# Editing a minibinder against a DUF6973 domain-containing protein

The target, a DUF6973 domain-containing protein from Blastocatellia: MSAYEQWNKLNPSEKLAIAQYPALGTAVPVAKDKAFAETVKRFGHQGRNDNSDAFRHCYWSALLTRDVGFLAAYAFTTAHEDVPSNPPAEKEMDLHNNMQGMVIGIRHKGSSDDQILSDACFSALAAGKLKVISP

The starting binder, 87 residues long: DDDDDDDDDDDDEELDRLLEKLMKKVERIIKKAFKNGLGFPDVIRYSFKKLRHDLKEIQKVRPDAYLDFDDDDDDDDDDDFFRRLLR

Predicted starting complex, target first:
Amino acid sequence: MSAYEQWNKLNPSEKLAIAQYPALGTAVPVAKDKAFAETVKRFGHQGRNDNSDAFRHCYWSALLTRDVGFLAAYAFTTAHEDVPSNPPAEKEMDLHNNMQGMVIGIRHKGSSDDQILSDACFSALAAGKLKVISP
Amino acid sequence: DDDDDDDDDDDDEELDRLLEKLMKKVERIIKKAFKNGLGFPDVIRYSFKKLRHDLKEIQKVRPDAYLDFDDDDDDDDDDDFFRRLLR
Repeated sequence: MSAYEQWNKLNPSEKLAIAQYPALGTAVPVAKDKAFAETVKRFGHQGRNDNSDAFRHCYWSALLTRDVGFLAAYAFTTAHEDVPSNPPAEKEMDLHNNMQGMVIGIRHKGSSDDQILSDACFSALAAGKLKVISP
Repeated sequence: DDDDDDDDDDDDEELDRLLEKLMKKVERIIKKAFKNGLGFPDVIRYSFKKLRHDLKEIQKVRPDAYLDFDDDDDDDDDDDFFRRLLR
């Protein structure tokens, strides 16, 4: 998929976040790919509004926060959920899970080991700290 | 000589407290901003204005924890702007 095609898939708010924090341009695709792969590895699928979805939101946000800092990660993950068709309950769930991930990213910023972030997000899910609509 | 500073348990507890406070404050900020119809760029500016102190406190406990923010970004005009927009 070309960079032009990837850019055209971003919502207007995401484009503004990348304009403000250009490091997101390379960091977001990396974080999304890692989160997708790890979610399939841990859960065997990519679900919607279920445990796997909660983990994916936590983990991608943790990766972003560690890699490009809280300010950029907060701007982009909030922008990502700024979609008019997104039901309010699902938006609230996603924003919550993104925030849990960003806190994990702050706590572990000194680590280059993705598995530490993945384990922390999975532990947060297991401890009931992530929001899940369809467990 | 106690300069090694072996009070990291206190720092971990303080970090956990500060991070929990951060999460709750962000939730309130986002709800208030969207309730008042703030556009996305203003949501982010408002958020960072309100969170700057909290993030500095976290950084004191974990100096290398997260941030690339600039201390010179404090702008009093933003305070007036958001005070008028948000009730």

The target site is mostly helical, with nonpolar side chains such as Leu16, Phe70, Leu71, Met99 and Val103 alongside Tyr74 and Arg107. Two binder helices lie against it. All structures and binding outcomes here are computed, not measured.

Each variant is compared with its parent, the best design so far. Residues below belong to the binder unless marked as the target's.

## Glutamine in place of Asp12, threonine in place of Val26, serine in place of Phe48

Problem: In the first helix, Asp12 has no lasting contact and Val26 meets target Tyr74 and Met99. In the second, Phe48 covers target Leu71 and Tyr74. Could you say whether these edits are likely to hurt the interaction?

Solution: Yes, they are predicted to hurt it. Thr26 keeps both partners, while Ser48 only grazes the target. Lost aromatic packing may contribute, but no edit is isolated.

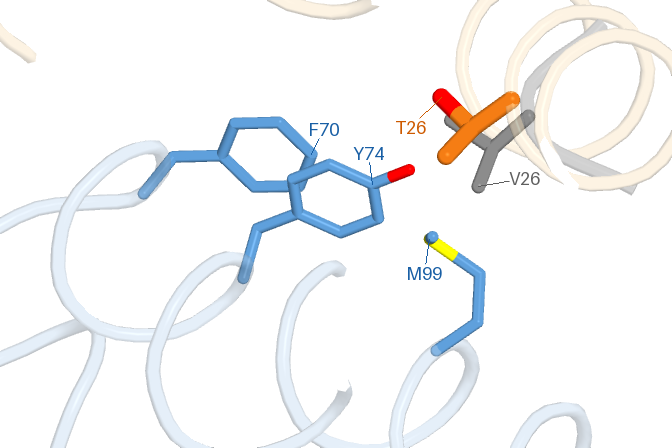
Threonine in place of Val26 near target Tyr74 and Met99, with the old side chain gray, the new one orange and target residues blue. Throughout, dashed lines are the polar contacts of just the one model drawn; the text follows the consensus of the predictions, so the two can differ.

## Alanine in place of Leu15, glycine in place of Phe40, tryptophan in place of Phe48

Problem: First-helix Leu15 touches target Arg107, second-helix Phe40 spans a patch including target Leu16, Ala75 and Thr78, and Phe48 covers target Leu71 and Tyr74. Do the edits favour binding or disfavour it?

Solution: They strongly disfavour predicted binding. The binder shifts, Ala15 loses contact, and Trp48 keeps only target Leu71. Gly40 makes a backbone hydrogen bond to target Asp82, probably a poor exchange for a ring's packing.

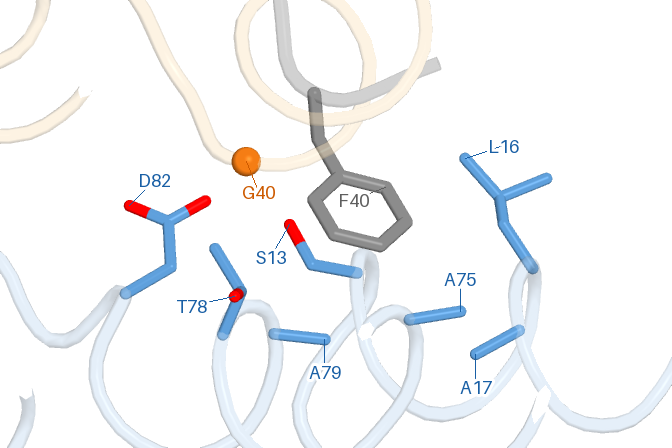
Glycine in place of Phe40, with target Leu16, Thr78 and Asp82.

## Methionine in place of Glu27, tyrosine in place of Phe40

Problem: First-helix Glu27 sits near the like-charged target Glu92, and Phe40 fills its patch. State whether the edits are favourable or unfavourable.

Solution: Favourable, by prediction, and this variant becomes the parent. Met27 rests on target Leu95 and His96, plausibly replacing repulsion with packing. Tyr40 keeps most of the patch and hydrogen-bonds to the backbone of target Ala75.

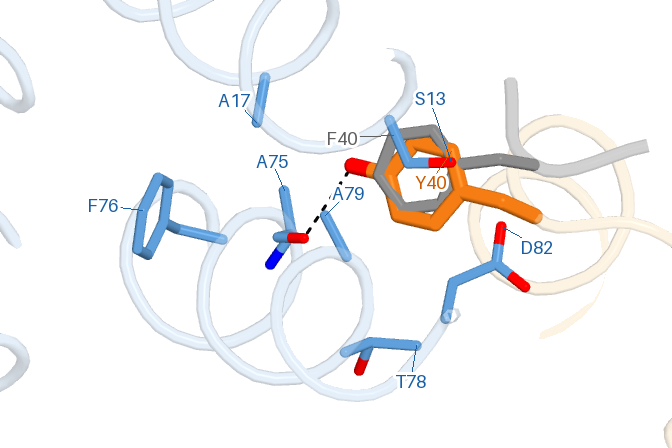
Tyrosine in place of Phe40, with target Ala75, Thr78 and Ala79.

## Alanine in place of Ser47, serine in place of Phe48

Problem: Second-helix Ser47 hydrogen-bonds to target Tyr74, which Phe48 also touches. Is this pair likely to hurt?

Solution: Yes, the predicted loss is large. Ala47 still touches the tyrosine but cannot make the bond, and Ser48 hardly reaches it. Weakening two neighbouring contacts at once may be the cause.

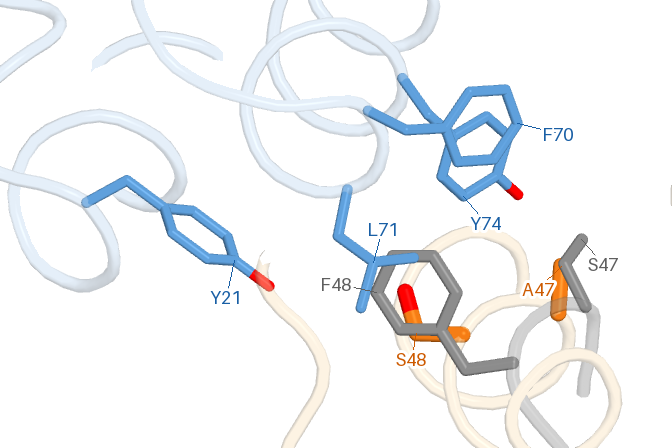
Serine in place of Phe48 and alanine in place of Ser47, with target Leu71 and Tyr74.

## Alanine in place of Leu55, asparagine in place of Ala65, tyrosine in place of Phe69

Problem: Second-helix Leu55 meets target Phe70. In the following loop, Ala65 brushes target Ile106 and Lys109, and Phe69 rests on target Leu71. Do the edits favour binding?

Solution: They disfavour it in the model. Ala55 loses contact, Tyr69 loosens and Asn65 stays marginal, suggesting a cost in nonpolar packing.

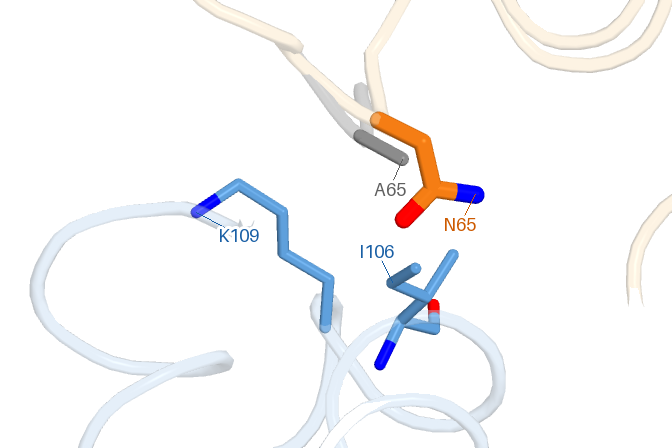
Asparagine in place of Ala65, with target Ile106 and Lys109.

## Valine in place of Leu19, lysine in place of Leu22, asparagine in place of Met27

Problem: Along the first helix, Leu19 meets target Val103, Ile106 and Arg107; Leu22 meets target Met99; and Met27 meets target Leu95 and His96. State whether the edits are favourable.

Solution: Very unfavourable, by prediction, with no reliable placement of the binder. Charge and shorter side chains probably suit this largely nonpolar face poorly.

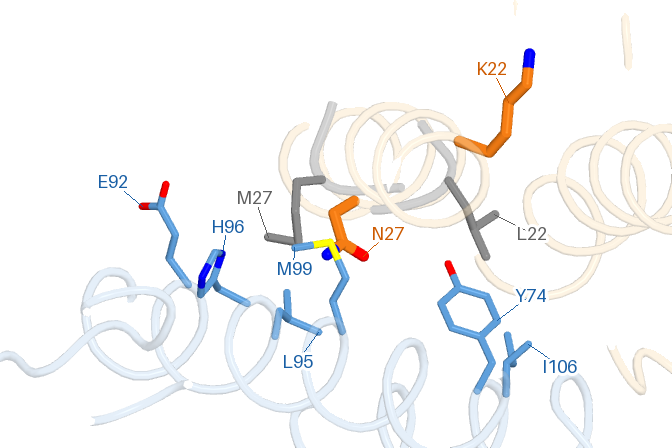
Asparagine in place of Met27 and lysine in place of Leu22, with target Leu95, His96 and Met99.

## Threonine in place of Val26, phenylalanine in place of Tyr40, lysine in place of His53

Problem: Val26 touches target Tyr74 and Met99, Tyr40 bonds to target Ala75, and second-helix His53 has no regular partner. Would you expect harm?

Solution: No, the predicted interaction stays about the same. Thr26 and Phe40 preserve the packing, and Lys53 remains unengaged. Losing the hydroxyl's bond seems cheap, hinting that Met27 matters more to the earlier gain.

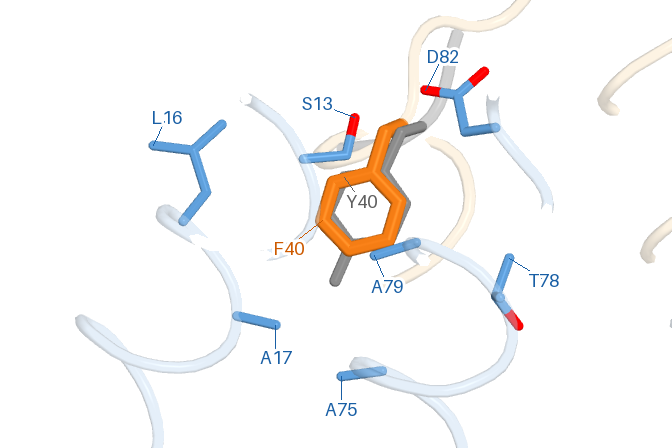
Phenylalanine in place of Tyr40, with target Leu16, Ala75 and Thr78.

## Lysine in place of Asp16, asparagine in place of Tyr40, glycine in place of Leu55

Problem: First-helix Asp16 forms a salt bridge with target Arg107, Tyr40 fills its patch, and Leu55 meets target Phe70. Is binding favoured or disfavoured?

Solution: Heavily disfavoured in the model, which finds no convincing arrangement. Charge reversal, a lost ring and a helix-loosening glycine could each contribute.

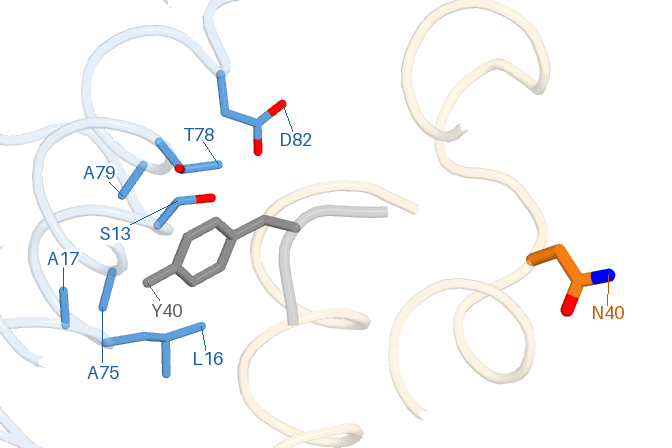
Asparagine in place of Tyr40, overlaid on the parent's pose, with target Leu16 and Thr78.

## Glutamine in place of Arg45, lysine in place of Asp68

Problem: Second-helix Arg45 makes no persistent contact, and loop residue Asp68 skims target Leu71. State whether the edits are favourable.

Solution: Unfavourable, as computed. Both positions stay peripheral, although Tyr40 loses target Thr78. The contacts offer no clear explanation.

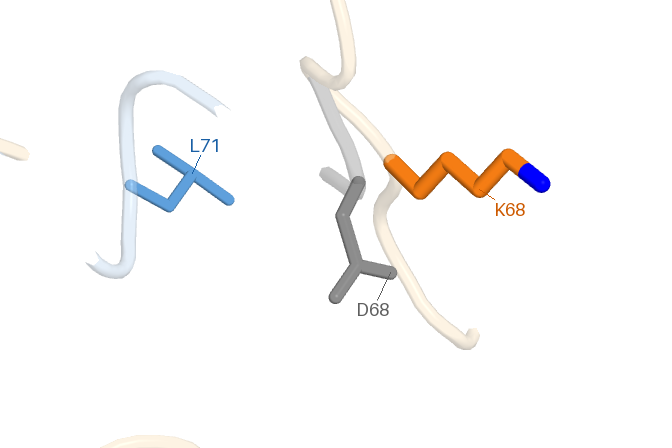
Lysine in place of Asp68, with target Leu71.

## Arginine in place of Tyr40, threonine in place of Phe48, arginine in place of Leu55

Problem: These second-helix residues touch target Leu16, Leu71 and Phe70 respectively, among others. Could you say whether the edits are likely to hurt?

Solution: Yes, the predicted harm is severe, and no dependable complex emerges. Two arginines facing largely nonpolar surfaces are probably costly to bury.

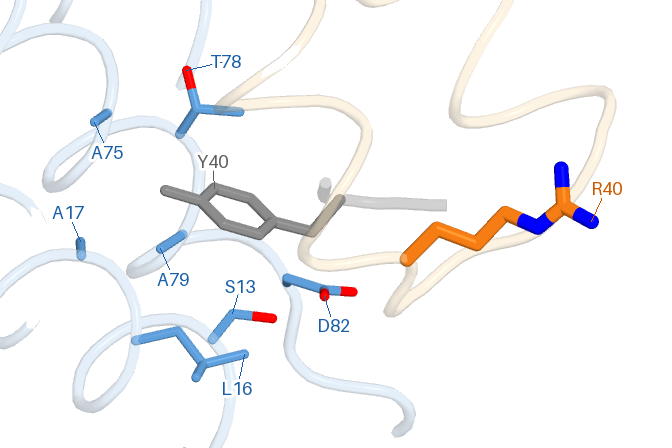
Arginine in place of Tyr40, with target Leu16, Ala75 and Asp82.

## Threonine in place of Ile44, glycine in place of Ile58

Problem: In the second helix, Ile44 lies against target Tyr74, Ala75 and Thr78, while Ile58 grazes target Ile106. Does this pair favour binding?

Solution: It strongly disfavours modelled binding, leaving the binder's position uncertain. Threonine offers less nonpolar surface, and glycine may destabilise the helix.

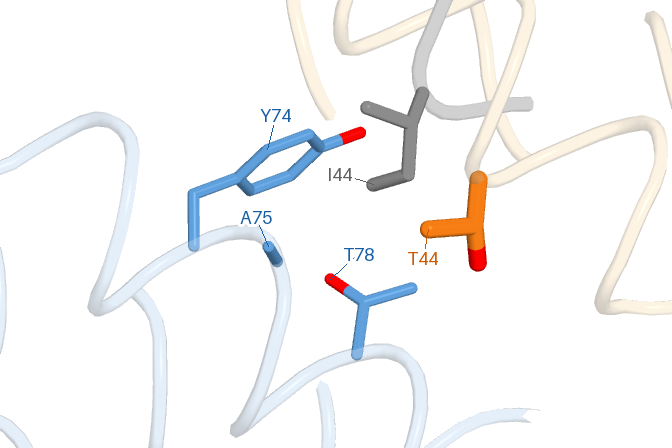
Threonine in place of Ile44, with target Tyr74, Ala75 and Thr78.

## Methionine in place of Tyr40, isoleucine in place of Phe48, glutamate in place of Ala65

Problem: Tyr40 fills its patch, Phe48 covers target Leu71 and Tyr74, and Ala65 brushes target Ile106 and Lys109. Favourable or unfavourable?

Solution: Unfavourable, by prediction. Ile48 keeps both partners, Glu65 disengages, and Met40 reaches only target Thr78 and Asp82. A flexible chain seems to cover this patch less well than a ring.

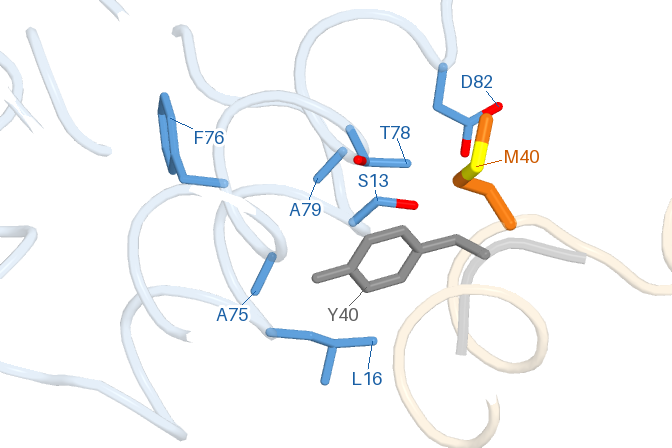
Methionine in place of Tyr40, with target Leu16, Thr78 and Asp82.

## Phenylalanine in place of Leu15, glutamate in place of Asp68

Problem: Leu15 touches target Arg107, and Asp68 skims target Leu71. Are these edits likely to hurt?

Solution: Yes, the model says so. Phe15 adds target Ile106 and Glu68 stays marginal, but Arg62 loses its hydrogen bond to target Arg107, and Lys31 its salt bridge to target Glu92. Those losses may outweigh the added packing.

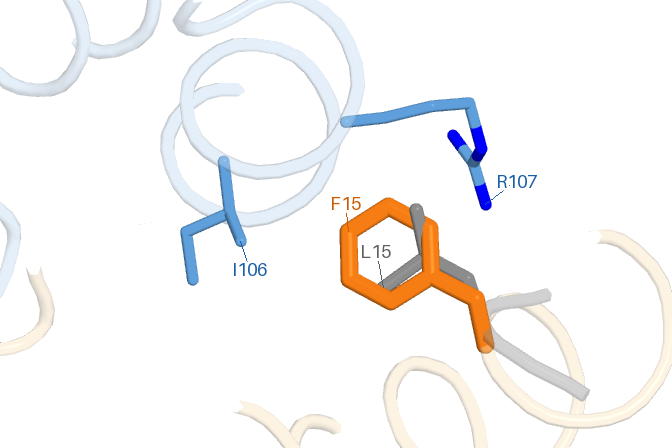
Phenylalanine in place of Leu15, with target Ile106 and Arg107.

## Methionine in place of Leu19, isoleucine in place of Phe69

Problem: Leu19 meets target Val103, Ile106 and Arg107, and Phe69 rests on target Leu71. Is binding favoured or disfavoured?

Solution: Disfavoured, as computed. Ile69 keeps its partner while Met19 loses target Arg107, so leucine's branched shape may fit better there.

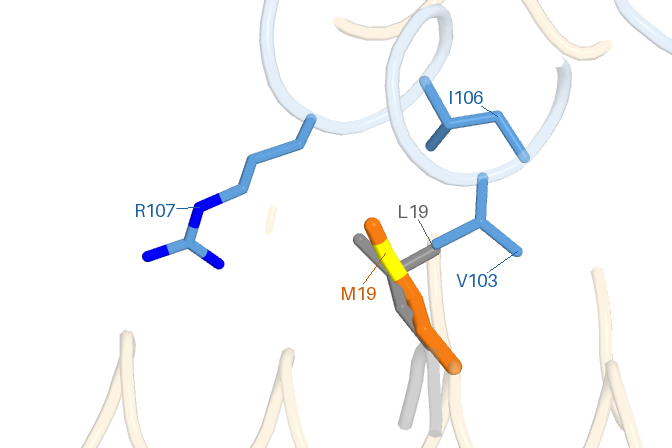
Methionine in place of Leu19, with target Val103, Ile106 and Arg107.

## Glutamine in place of Ile30, serine in place of Phe48, isoleucine in place of Phe69

Problem: First-helix Ile30 touches target Tyr74 and Leu95, Phe48 covers target Leu71 and Tyr74, and Phe69 meets target Leu71. State whether the edits are favourable.

Solution: Favourable, by prediction, and all three pass into the new parent. Gln30 hydrogen-bonds to target Tyr74, Ser48 and Ile69 make only faint contact, and Tyr40 gains target Glu81 and Asp82. Since Ser48 and Ile69 also appear in poorer variants, the new bond is a plausible cause, though it is never tested alone.

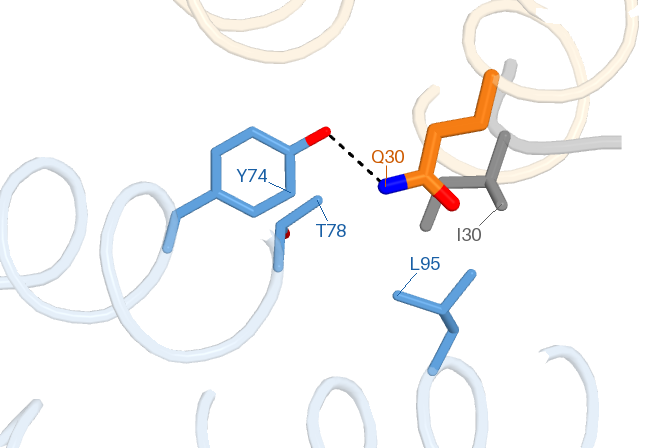
Glutamine in place of Ile30, with target Tyr74, Thr78 and Leu95.

## Valine in place of Leu19, isoleucine in place of Pro41, tyrosine in place of Arg62

Problem: Leu19 meets target Val103 and Ile106, second-helix Pro41 touches target Leu16, and loop residue Arg62 bonds to the backbone of target Arg107. Would you expect harm?

Solution: Yes, the predicted loss is large. Tyr62 keeps the bond and, like Ile41, adds packing, but Val19 loses target Ile106. Shorter reach or the loss of proline's rigidity may matter; the contacts alone do not explain so large a drop.

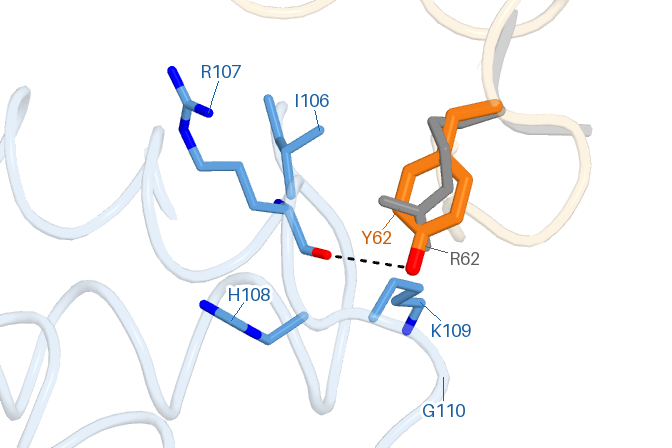
Tyrosine in place of Arg62, with target Ile106, Arg107 and Lys109.

## The resulting design

The best design carries Met27, Gln30, Tyr40, Ser48 and Ile69. Its interface is confidently modelled, and it is predicted to be far better than the start.

Its sequence: DDDDDDDDDDDDEELDRLLEKLMKKVMRIQKKAFKNGLGYPDVIRYSSKKLRHDLKEIQKVRPDAYLDIDDDDDDDDDDDFFRRLLR

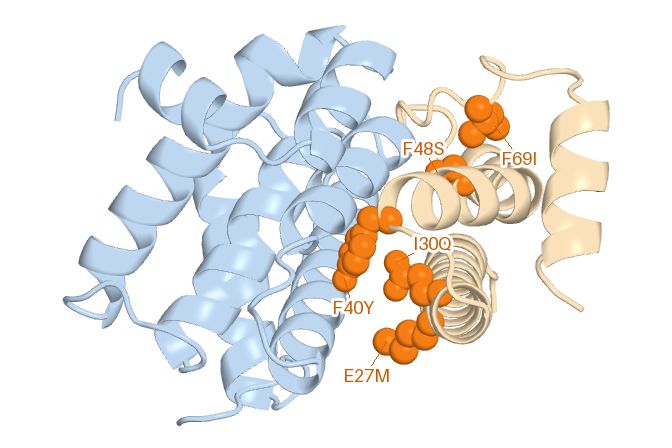
The final complex, with the target pale blue, the binder pale orange and side chains that differ from the start as orange spheres.

The predictions favour a nonpolar first-helix face, with Leu19, Leu22, Met23 and Met27 along target His96, Met99, Val103 and Ile106. On the second helix they favour an aromatic ring at position 40, Ile44 against target Ala75 and Thr78, and Leu51 and Leu55 against target Phe70. Polar residues do well with specific partners: Gln30 and Ser47 with target Tyr74, and Asp16 and Arg62 with target Arg107. In that setting, rings at positions 48 and 69 appear dispensable.

Because the edits come in groups, these preferences remain inferences. The predictions argue against an acid beside target Glu92, charges on the nonpolar faces, glycine in the helices, and shorter side chains at positions 19, 40, 44 and 55.